# Reading a Nanobody Interface on an Elongation Factor Tu-Type Domain

The patch of target covered here mixes greasy and charged ground: a loop with proline, methionine and phenylalanine, two acidic side chains within reach, and a histidine at one edge. The target is the eukaryotic elongation factor Tu-type domain-containing protein, and the binder is a nanobody. Every structure and every change in binding below comes from a computational model; none was measured in a laboratory.

Target sequence: MAVFPCKLRILPEMIFNKRAPIVVGVRVEAGIVRVGTPICVPSRECVHLGRIFSIESNHKPVEEARTGMEVCIRIDPTDGETPKLYGRHFDLNDLLVSKISRESIDVMKEYFRSDLKKEDWKLMIELKESLDIS

Starting nanobody: QVQLVETGGGSVQAGDSLTLSCAASERTLSDYTMGWYRQVPGKEREPVAALRWSDGGTNYADSVEGRFTISRDNAKNTMYLRMSSLKPEDTAVYYCAAARLLDDGSAERYWGQGTQVTVSS

Folding the sequences together gives this model.
């Protein structure tokens, strides 16, 4: 599964639903967030929040959002995982990132190399280290 | 269309207190969450605090927690930011924001014009 690297900051006036599904506004601080992206919280022992079900920008659904955009995301819990709660498992002071893996990094290198800018690959390296991926 | 007007900015000394107000043109804010941001020239706007109008629930950025208090006056459709123990690094233009989620999963979002806060050493 391809996983594009992203780093997201929660917008505090846009915390619309705190649990299953989590619905929040975010600013894309770095990288690219896409529908289907698995999201985790590095500062909370990499707790897994779920996958991006939808992204809305300026009242329109979009497939992705890039650095600098502010969008509304819906995060659905993964089947078989306990849903996570805003306020209990993470809060507005935590950054959200793509939950990348060795497998997803390899897929990006092999099939999506030209889809990422230099700064996106730098983010991938940062996340690889933050998530302790070999 | 919601119009937001910030007031209460000014210049103070480190350690002082200051209260900002944000008056909303909308008569009913029950679907809205309102918040404060601040921006230093040359830097990106950063979140400060937010208040959910329906239940009064609050959120604070770590940098201001314990020093700033967000509150509301429901009758006046006005949100407040009481800032105490002010530091020079709190110097910024403070913006009021309001947002609500629409049925289609998108958000409405509104901004005020900003009010300057300057904290001298």
């Amino acid at each position: 599964m391809a996983v594009f690297p992203c780093k997201l900051r929660i917008l505090p006036e846009m915390i619309f639903n705190k649990r299953a599904p989590i619905v929040v506004g975010v600013r894309v601080e770095a990288g690219i967030v896409r529908v289907g992206t698995p999201i985790c919280v590095p500062s909370r022992e990499c707790v897994h929040l779920g996958r991006i079900f939808s992204i809305e920008s300026n009242h329109k659904p979009v497939e992705e959002a890039r650095t600098g955009m502010e969008v509304c995301i819906r995060i659905d819990p993964t089947d078989g995982e306990t849903p996570k709660l805003y306020g209990r498992h993470f809060d507005l002071n935590d950054l959200l990132v793509s939950k990348i893996s060795r497998e997803s990094i390899d897929v990006m290198k092999e099939y999506f190399r030209s889809d990422l800018k230099k700064e996106d690959w730098k983010l991938m390296i940062e996340l690889k280290e933050s998530l302790d991926i070999s | 269309q919601v119009q937001l007007v910030e007031t209460g900015g000014g210049s103070v000394q480190a350690g002082d207190s200051l209260t900002l107000s944000c008056a909303a043109s909308e008569r009913t804010l029950s679907d809205y969450t309102m918040g404060w941001y601040r921006q230093v020239p040359g830097k990106e706007r950063e979140p400060v605090a937010a208040l959910r109008w329906s239940d009064g629930g609050t959120n604070y950025a770590d940098s201001v927690e314990g020093r700033f208090t967000i509150s509301r006056d429901n009758a006046k459709n006005t949100m407040y930011l009481r800032m105490s123990s002010l530091k020079p690094e709190d110097t910024a233009v403070y913006y009021c924001a309001a947002a609500r989620l629409l049925d289609d999963g998108s958000a409405e979002r509104y901004w005020g014009q900003g009010t300057q806060v300057t904290v001298s050493s």

Residues are numbered sequentially along each chain as shown.

In the starting model, the binder's CDR3 loop lies over the target's E13, M14 and F16. Binder R109 forms salt bridges with target E13 and E70, L101 packs on F16 and V23, and S106 hydrogen-bonds to H59. From CDR2, N59 reaches Y86 and L92, while the R52 side chain bonds to the backbone of I15. Framework residues complete the footprint: Y37 on L11 and E13, E44 on R27, P47 on R9 and P12, and Y60 and D62 on N93.

## L101Y/S106N

Both changes are in CDR3. L101 packs on target F16 and V23; S106 hydrogen-bonds to H59 and packs on it. Carrying L101Y/S106N, the binder forms an interaction with the target that is predicted to be weaker than that of the working design, which stays as it was. Y101 keeps both of the leucine's contacts. N106 packs on E56 and H59 but no longer hydrogen-bonds to H59, a plausible source of the loss.

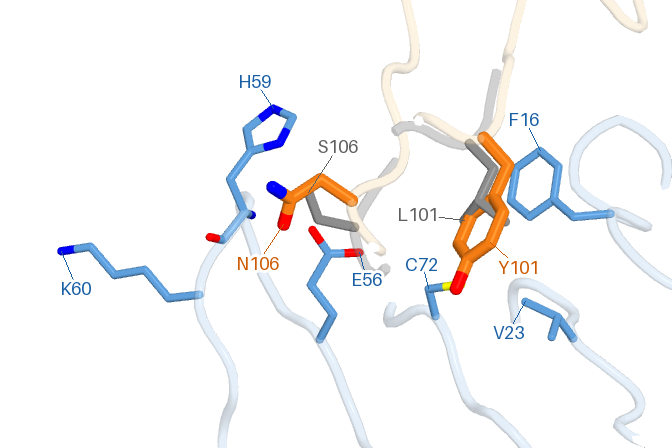
Close-up of L101Y/S106N, with old side chains in gray, new ones in orange and target residues F16, V23, E56, H59, K60 and C72 in blue. In every panel, a dashed line is a polar contact in that particular model; the text counts only contacts that most of the models share.

## G35D/R109K

G35, in CDR1, only grazes target E13. R109, in CDR3, bridges E13 and E70 and packs on M14. In silico, G35D/R109K should lower affinity for the target by a wide margin, so neither change is kept. The model gives no reliable placement, and therefore no new contacts to read. One likely problem is that D35 brings a negative charge close to the equally negative E13. How much R109K adds cannot be separated out.

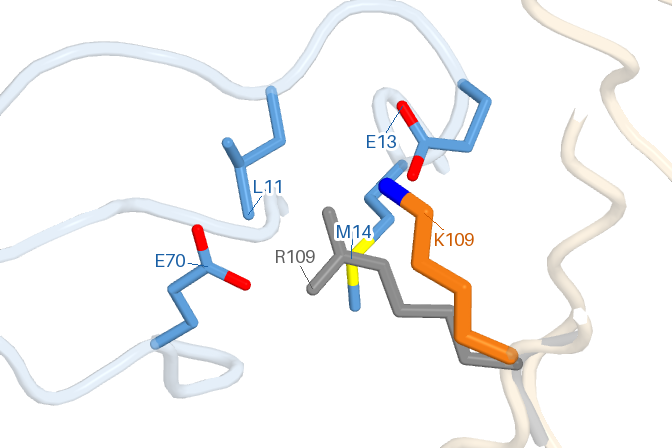
Close-up of R109K laid onto the earlier design's pose, with target residues L11, E13, M14 and E70.

## L101G/A107L

This mutant trims one CDR3 side chain and enlarges another. L101 packs on target F16 and V23, and A107 also packs on F16. Under L101G/A107L, binding to the target is predicted to be much worse, and the working design stands. Again the pose is too uncertain to interpret. Glycine has no side chain to offer F16, which may account for part of the loss.

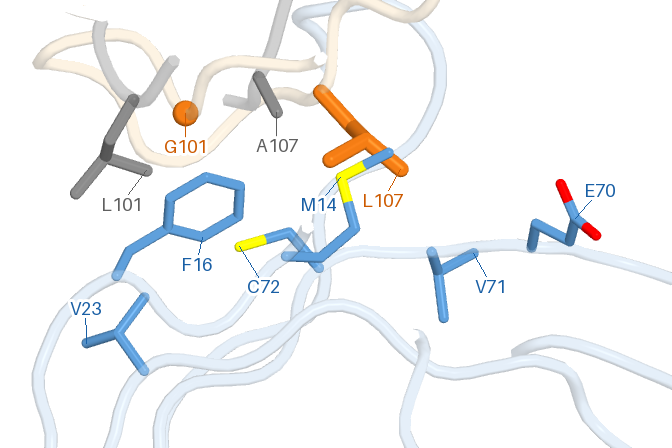
Close-up of L101G/A107L, with target residues M14, F16, V23, E70, V71 and C72.

## L102M/R109G

L102 has only a marginal contact with target H59, while R109 holds its salt bridges to E13 and E70 and its packing on M14. In simulations of the complex with the target, the L102M/R109G variant binds far less favorably than the working design, which is retained. No dependable pose emerges. Glycine removes the positive charge that faces two acids, probably a serious cost, although L102M changes at the same time.

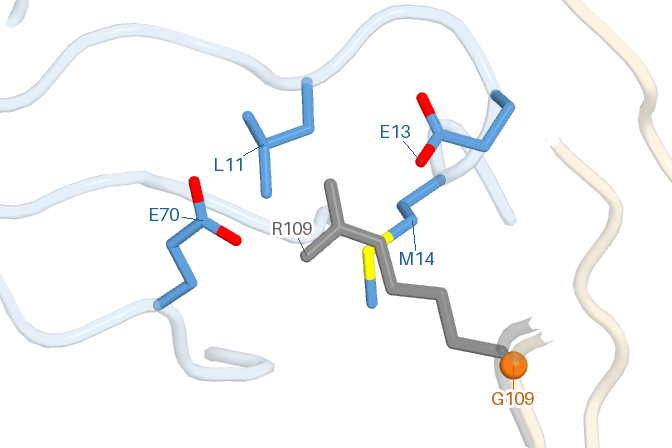
Close-up of R109G laid onto the earlier design's pose, with target residues L11, E13, M14 and E70.

## L102R/S106F

The same marginal L102 is changed again, now together with S106, which hydrogen-bonds to target H59 and packs on it. The predicted outcome of L102R/S106F for engagement of the target is an improvement, and both changes are carried forward. F106 spreads over E56, H59, K60 and P61, and the backbone of A107 gains a hydrogen bond to H59. R102 still only grazes H59. Elsewhere, N59 stops packing on Y86 and L101 loses V23. The broad aromatic face of F106 may outweigh the lost serine bond, but the pair was not split.

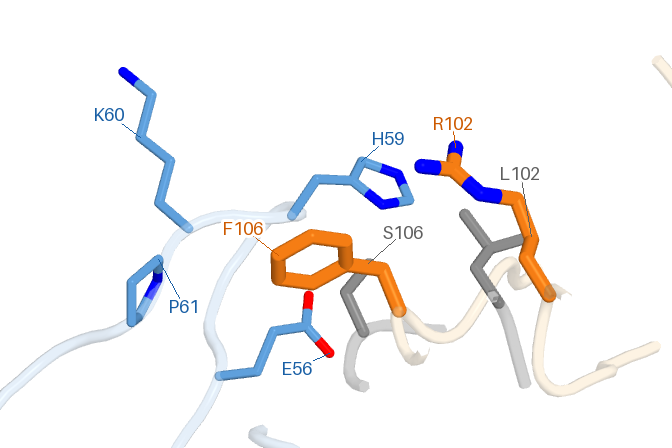
Close-up of L102R/S106F, with target residues E56, H59, K60 and P61.

## N59D/A99F

In CDR2, N59 hydrogen-bonds to target Y86 and packs on L92. In CDR3, the small A99 packs on E13 and F16. In terms of binding, N59D/A99F is predicted to be a large step backward from the working design, and it is dropped. The modelled placement is not trustworthy enough to show new contacts. Phenylalanine is far bulkier than alanine and may not fit at 99; the share owed to N59D is unknown.

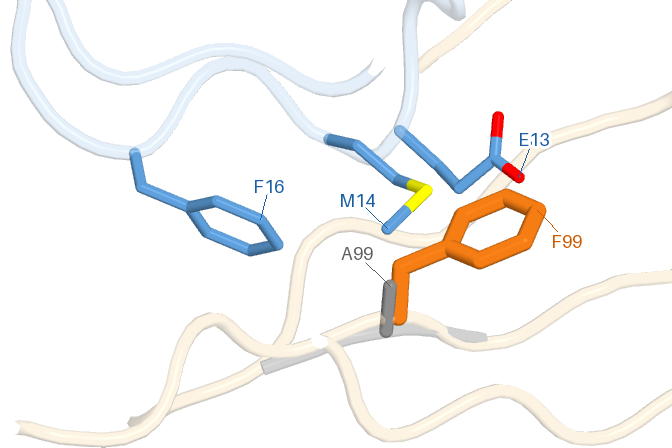
Close-up of A99F laid onto the earlier design's pose, with target residues E13, M14 and F16.

## L101V/F106Y

L101 packs on target F16, and F106 covers E56, H59, K60 and P61. Carrying L101V/F106Y, the binder forms an interaction with the target that is predicted to be much weaker than that of the working design, so leucine and phenylalanine stay. With no clear pose, the cause remains open. Valine is shorter than leucine and may fill less space against F16, while tyrosine adds a polar hydroxyl to the ring at 106.

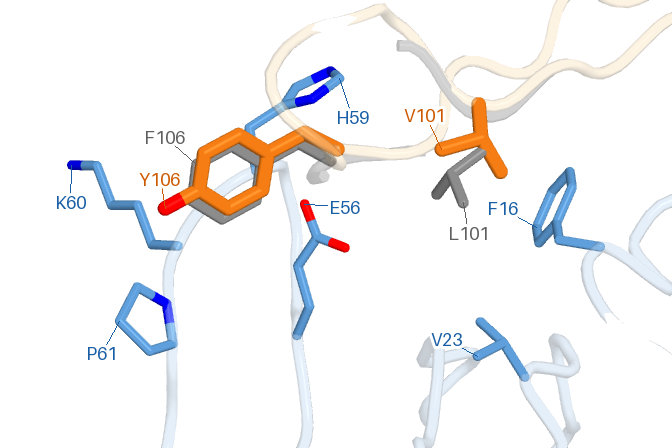
Close-up of L101V/F106Y, with target residues F16, V23, E56, H59, K60 and P61.

## N59Q

This change stands alone. N59 hydrogen-bonds to target Y86 and packs on L92. In silico, N59Q should raise affinity for the target substantially, and Q59 joins the working design. Its side chain keeps the bond to Y86, adds one to the backbone of P12, and packs on Y86, though it no longer packs on L92. Glutamine carries the same amide as asparagine on a longer chain, and that extra reach probably allows the second bond.

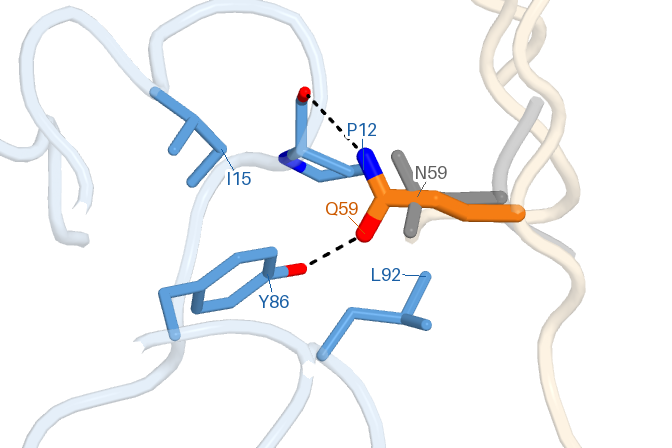
Close-up of N59Q, with target residues P12, I15, Y86 and L92.

## T33S/A107P

T33, in CDR1, packs on target E13; A107, in CDR3, packs on F16. Under T33S/A107P, binding to the target is predicted to be better, and both changes are carried forward. S33 still packs on E13. P107 now touches M14 and C72 as well as F16, and Q59 regains L92. Proline offers more nonpolar surface than alanine, a likely contributor, but the pair does not show what T33S does.

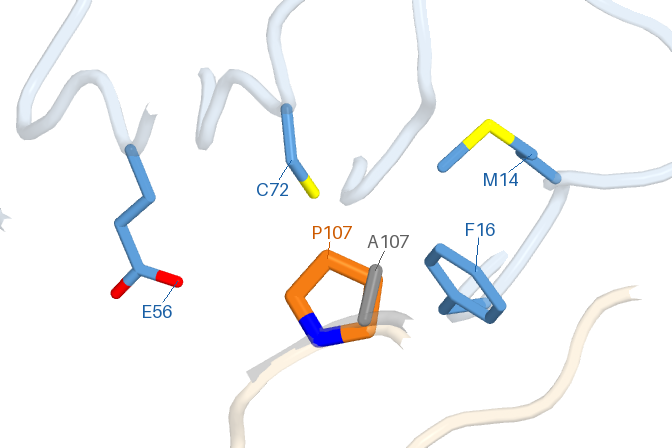
Close-up of A107P, with target residues M14, F16, E56 and C72.

## Q59N

Here position 59 returns to asparagine, with all else in the working design unchanged. Q59 bonds to the backbone of target P12 and to Y86, and packs on Y86 and L92. In simulations of the complex with the target, the Q59N variant binds far less favorably than the working design, so Q59 stays. N59 keeps only L92, while A50 gains packing on E13. The loss of both hydrogen bonds is the probable reason.

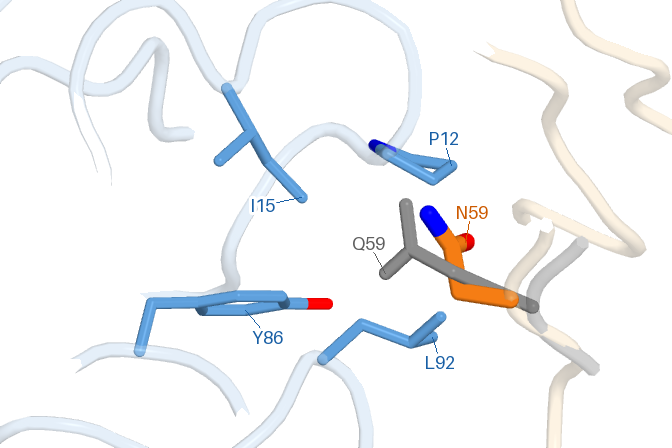
Close-up of Q59N, with target residues P12, I15, Y86 and L92.

## A99L/F106Y

A99 packs on target E13, and F106 packs on E56 and H59. The predicted outcome of A99L/F106Y for engagement of the target is a large loss, and the working design is unchanged. The model finds no convincing pose. Leucine at 99 may simply be too bulky. F106Y has now failed beside two different partners, which is suggestive but does not isolate it.

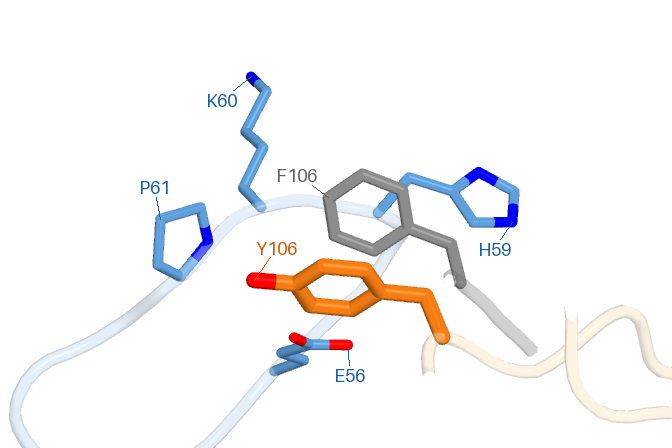
Close-up of F106Y laid onto the earlier design's pose, with target residues E56, H59, K60 and P61.

## M34Y/Q59L

M34, in CDR1, just grazes target E13. Q59 holds its bonds to P12 and Y86 and packs on Y86 and L92. In terms of binding, M34Y/Q59L is predicted to be a large step backward from the working design, and it is set aside. Y34 still only grazes E13, and L59 packs on L92 alone. Y37 gains P12, but Y60 and D62 lose their backbone bonds to N93, and D62 its packing there. Leucine's side chain cannot hydrogen-bond, which probably matters here.

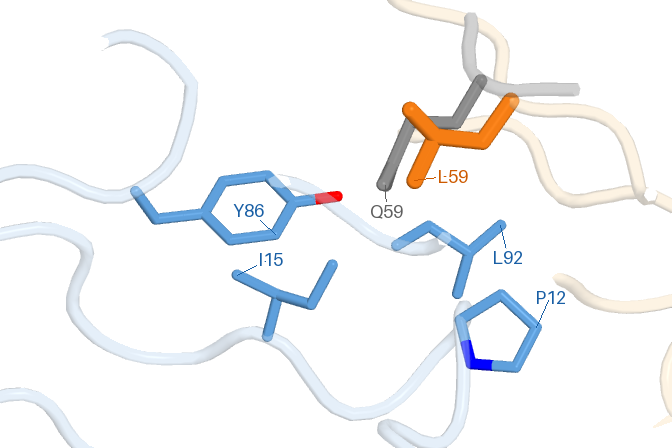
Close-up of Q59L, with target residues P12, I15, Y86 and L92.

## R100P/R102K

Both arginines sit in CDR3 with marginal contacts: R100 with target F16, R102 with H59. Carrying R100P/R102K, the binder forms an interaction with the target that is predicted to be much weaker than that of the working design, which keeps both arginines. P100 still grazes F16, K102 has no steady contact, and the whole pose shifts. R52 also moves away from the like-charged K18, which should help if anything. The contacts do not explain so large a loss.

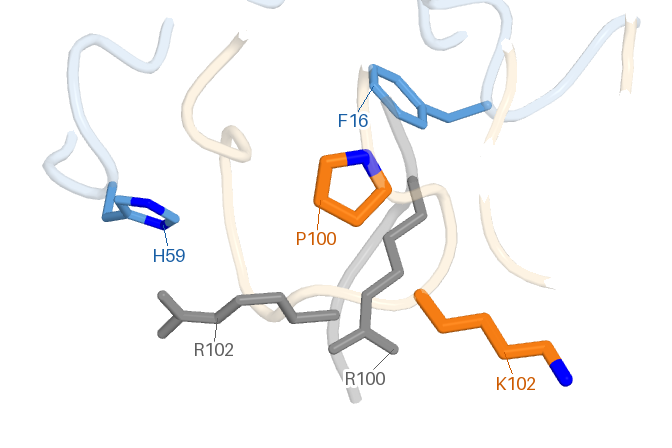
Close-up of R100P/R102K, with target residues F16 and H59.

## P107G

This is another single change. P107 packs on target M14, F16 and C72. In silico, P107G should lower affinity for the target, and proline is kept. G107 gains a backbone hydrogen bond to H59 but loses the packing on all three residues. With no side chain, glycine cannot replace that nonpolar contact, and the new bond apparently does not make up for it.

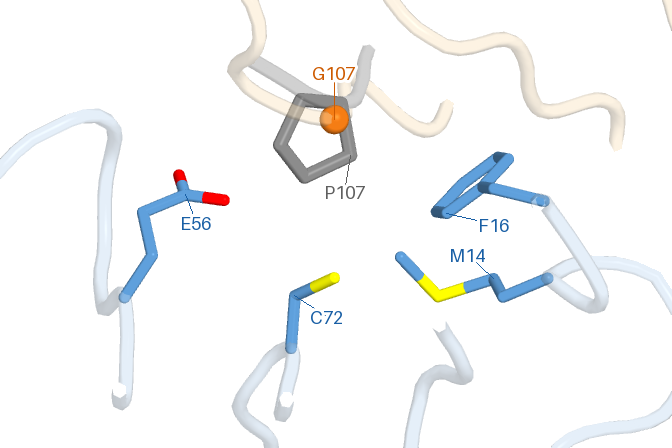
Close-up of P107G, with target residues M14, F16, E56 and C72.

## R100N/L101F

R100 grazes target F16, and L101 packs on it. Under R100N/L101F, binding to the target is predicted to be much worse, so neither change enters the working design. N100 still grazes F16, but F101 now makes only slight contact with I15 and F16, and P107 loses C72. R109 gains packing on E13, and R52 moves away from K18. The weaker hold on F16 is a reasonable suspect.

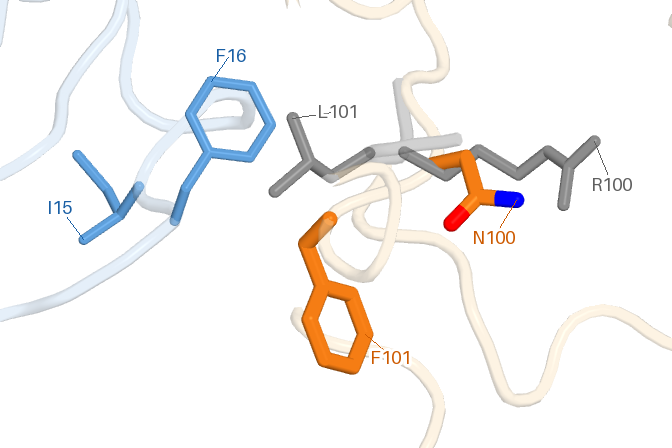
Close-up of R100N/L101F, with the old binder laid onto the new pose and target residues I15 and F16.

## A97Y/F106L

A97 barely meets target E13, while F106 packs on E56 and H59. In simulations of the complex with the target, the A97Y/F106L variant binds far less favorably than the working design, which stands. No pose is firm enough to describe. Leucine is nonpolar but lacks the flat aromatic ring, and tyrosine adds much bulk at 97; either could contribute.

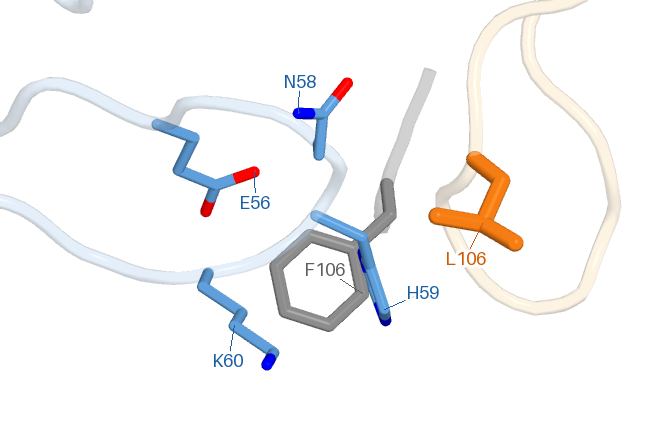
Close-up of F106L, with target residues E56, N58, H59 and K60.

## S33H/L101F

S33 packs on target E13, and L101 packs on F16. The predicted outcome of S33H/L101F for engagement of the target is a large loss, and both changes are rejected. Yet H33 keeps E13 and adds a side-chain bond to the backbone of I15, while F101 packs on F16 and V23. The listed contacts look richer, so they do not explain the result.

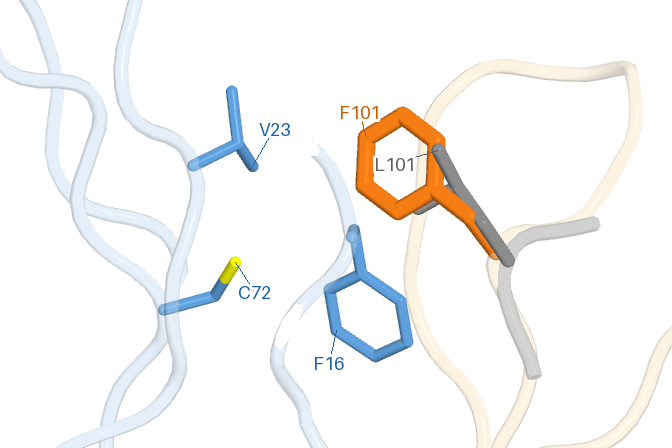
Close-up of L101F, with target residues F16, V23 and C72.

## A50L/R109H

A50, in CDR2, packs on target P12. R109 bridges E13 and E70 and packs on M14. In terms of binding, A50L/R109H is predicted to be a large step backward from the working design, which is left as it was. The pose cannot be trusted. Histidine is mostly uncharged at neutral pH, so it would probably pair less well with two acids; A50L may add to the harm.

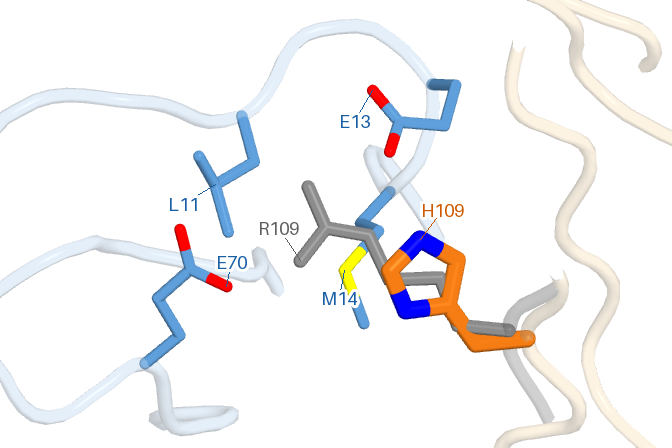
Close-up of R109H laid onto the earlier design's pose, with target residues L11, E13, M14 and E70.

## The overall best

The best design is the one that combines T33S, N59Q, L102R, S106F and A107P. Its binding is predicted to be far stronger than the starting nanobody's.

Final sequence: QVQLVETGGGSVQAGDSLTLSCAASERTLSDYSMGWYRQVPGKEREPVAALRWSDGGTQYADSVEGRFTISRDNAKNTMYLRMSSLKPEDTAVYYCAAARLRDDGFPERYWGQGTQVTVSS

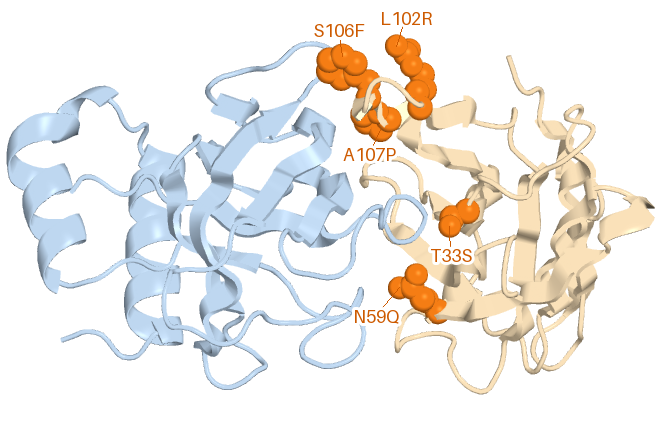
The whole final complex, with the target in pale blue, the binder in pale orange and the side chains that differ from the start as orange spheres.

## What this target wants from a binder

The clearest lesson is at binder position 59. The predictions favor glutamine, whose side chain reaches both the backbone of target P12 and Y86. Going from asparagine to glutamine helps and going back hurts, each as a single change. Leucine and aspartate also fare badly, though each was tried with a partner.

Position 107 should be nonpolar and compact. Proline covers M14, F16 and C72, and glycine alone is worse. Proline's edge over alanine is less certain, because it arrived with T33S.

At 109, facing E13 and E70, the predictions favor arginine. Lysine, glycine and histidine all accompany large losses, but never alone. At 101, leucine against F16 outlasts glycine, valine, tyrosine and phenylalanine, again only in paired tests. At 106, beside E56 and H59, phenylalanine looks best; asparagine, tyrosine and leucine all appear in losing pairs.

Avoid bulk at positions 50, 97 and 99, where alanine sits close to the target, and avoid negative charge near E13. These last cautions are tentative, since every test behind them changed something else too. Finally, count contacts with care: S33H/L101F gains some and is still predicted to bind much worse.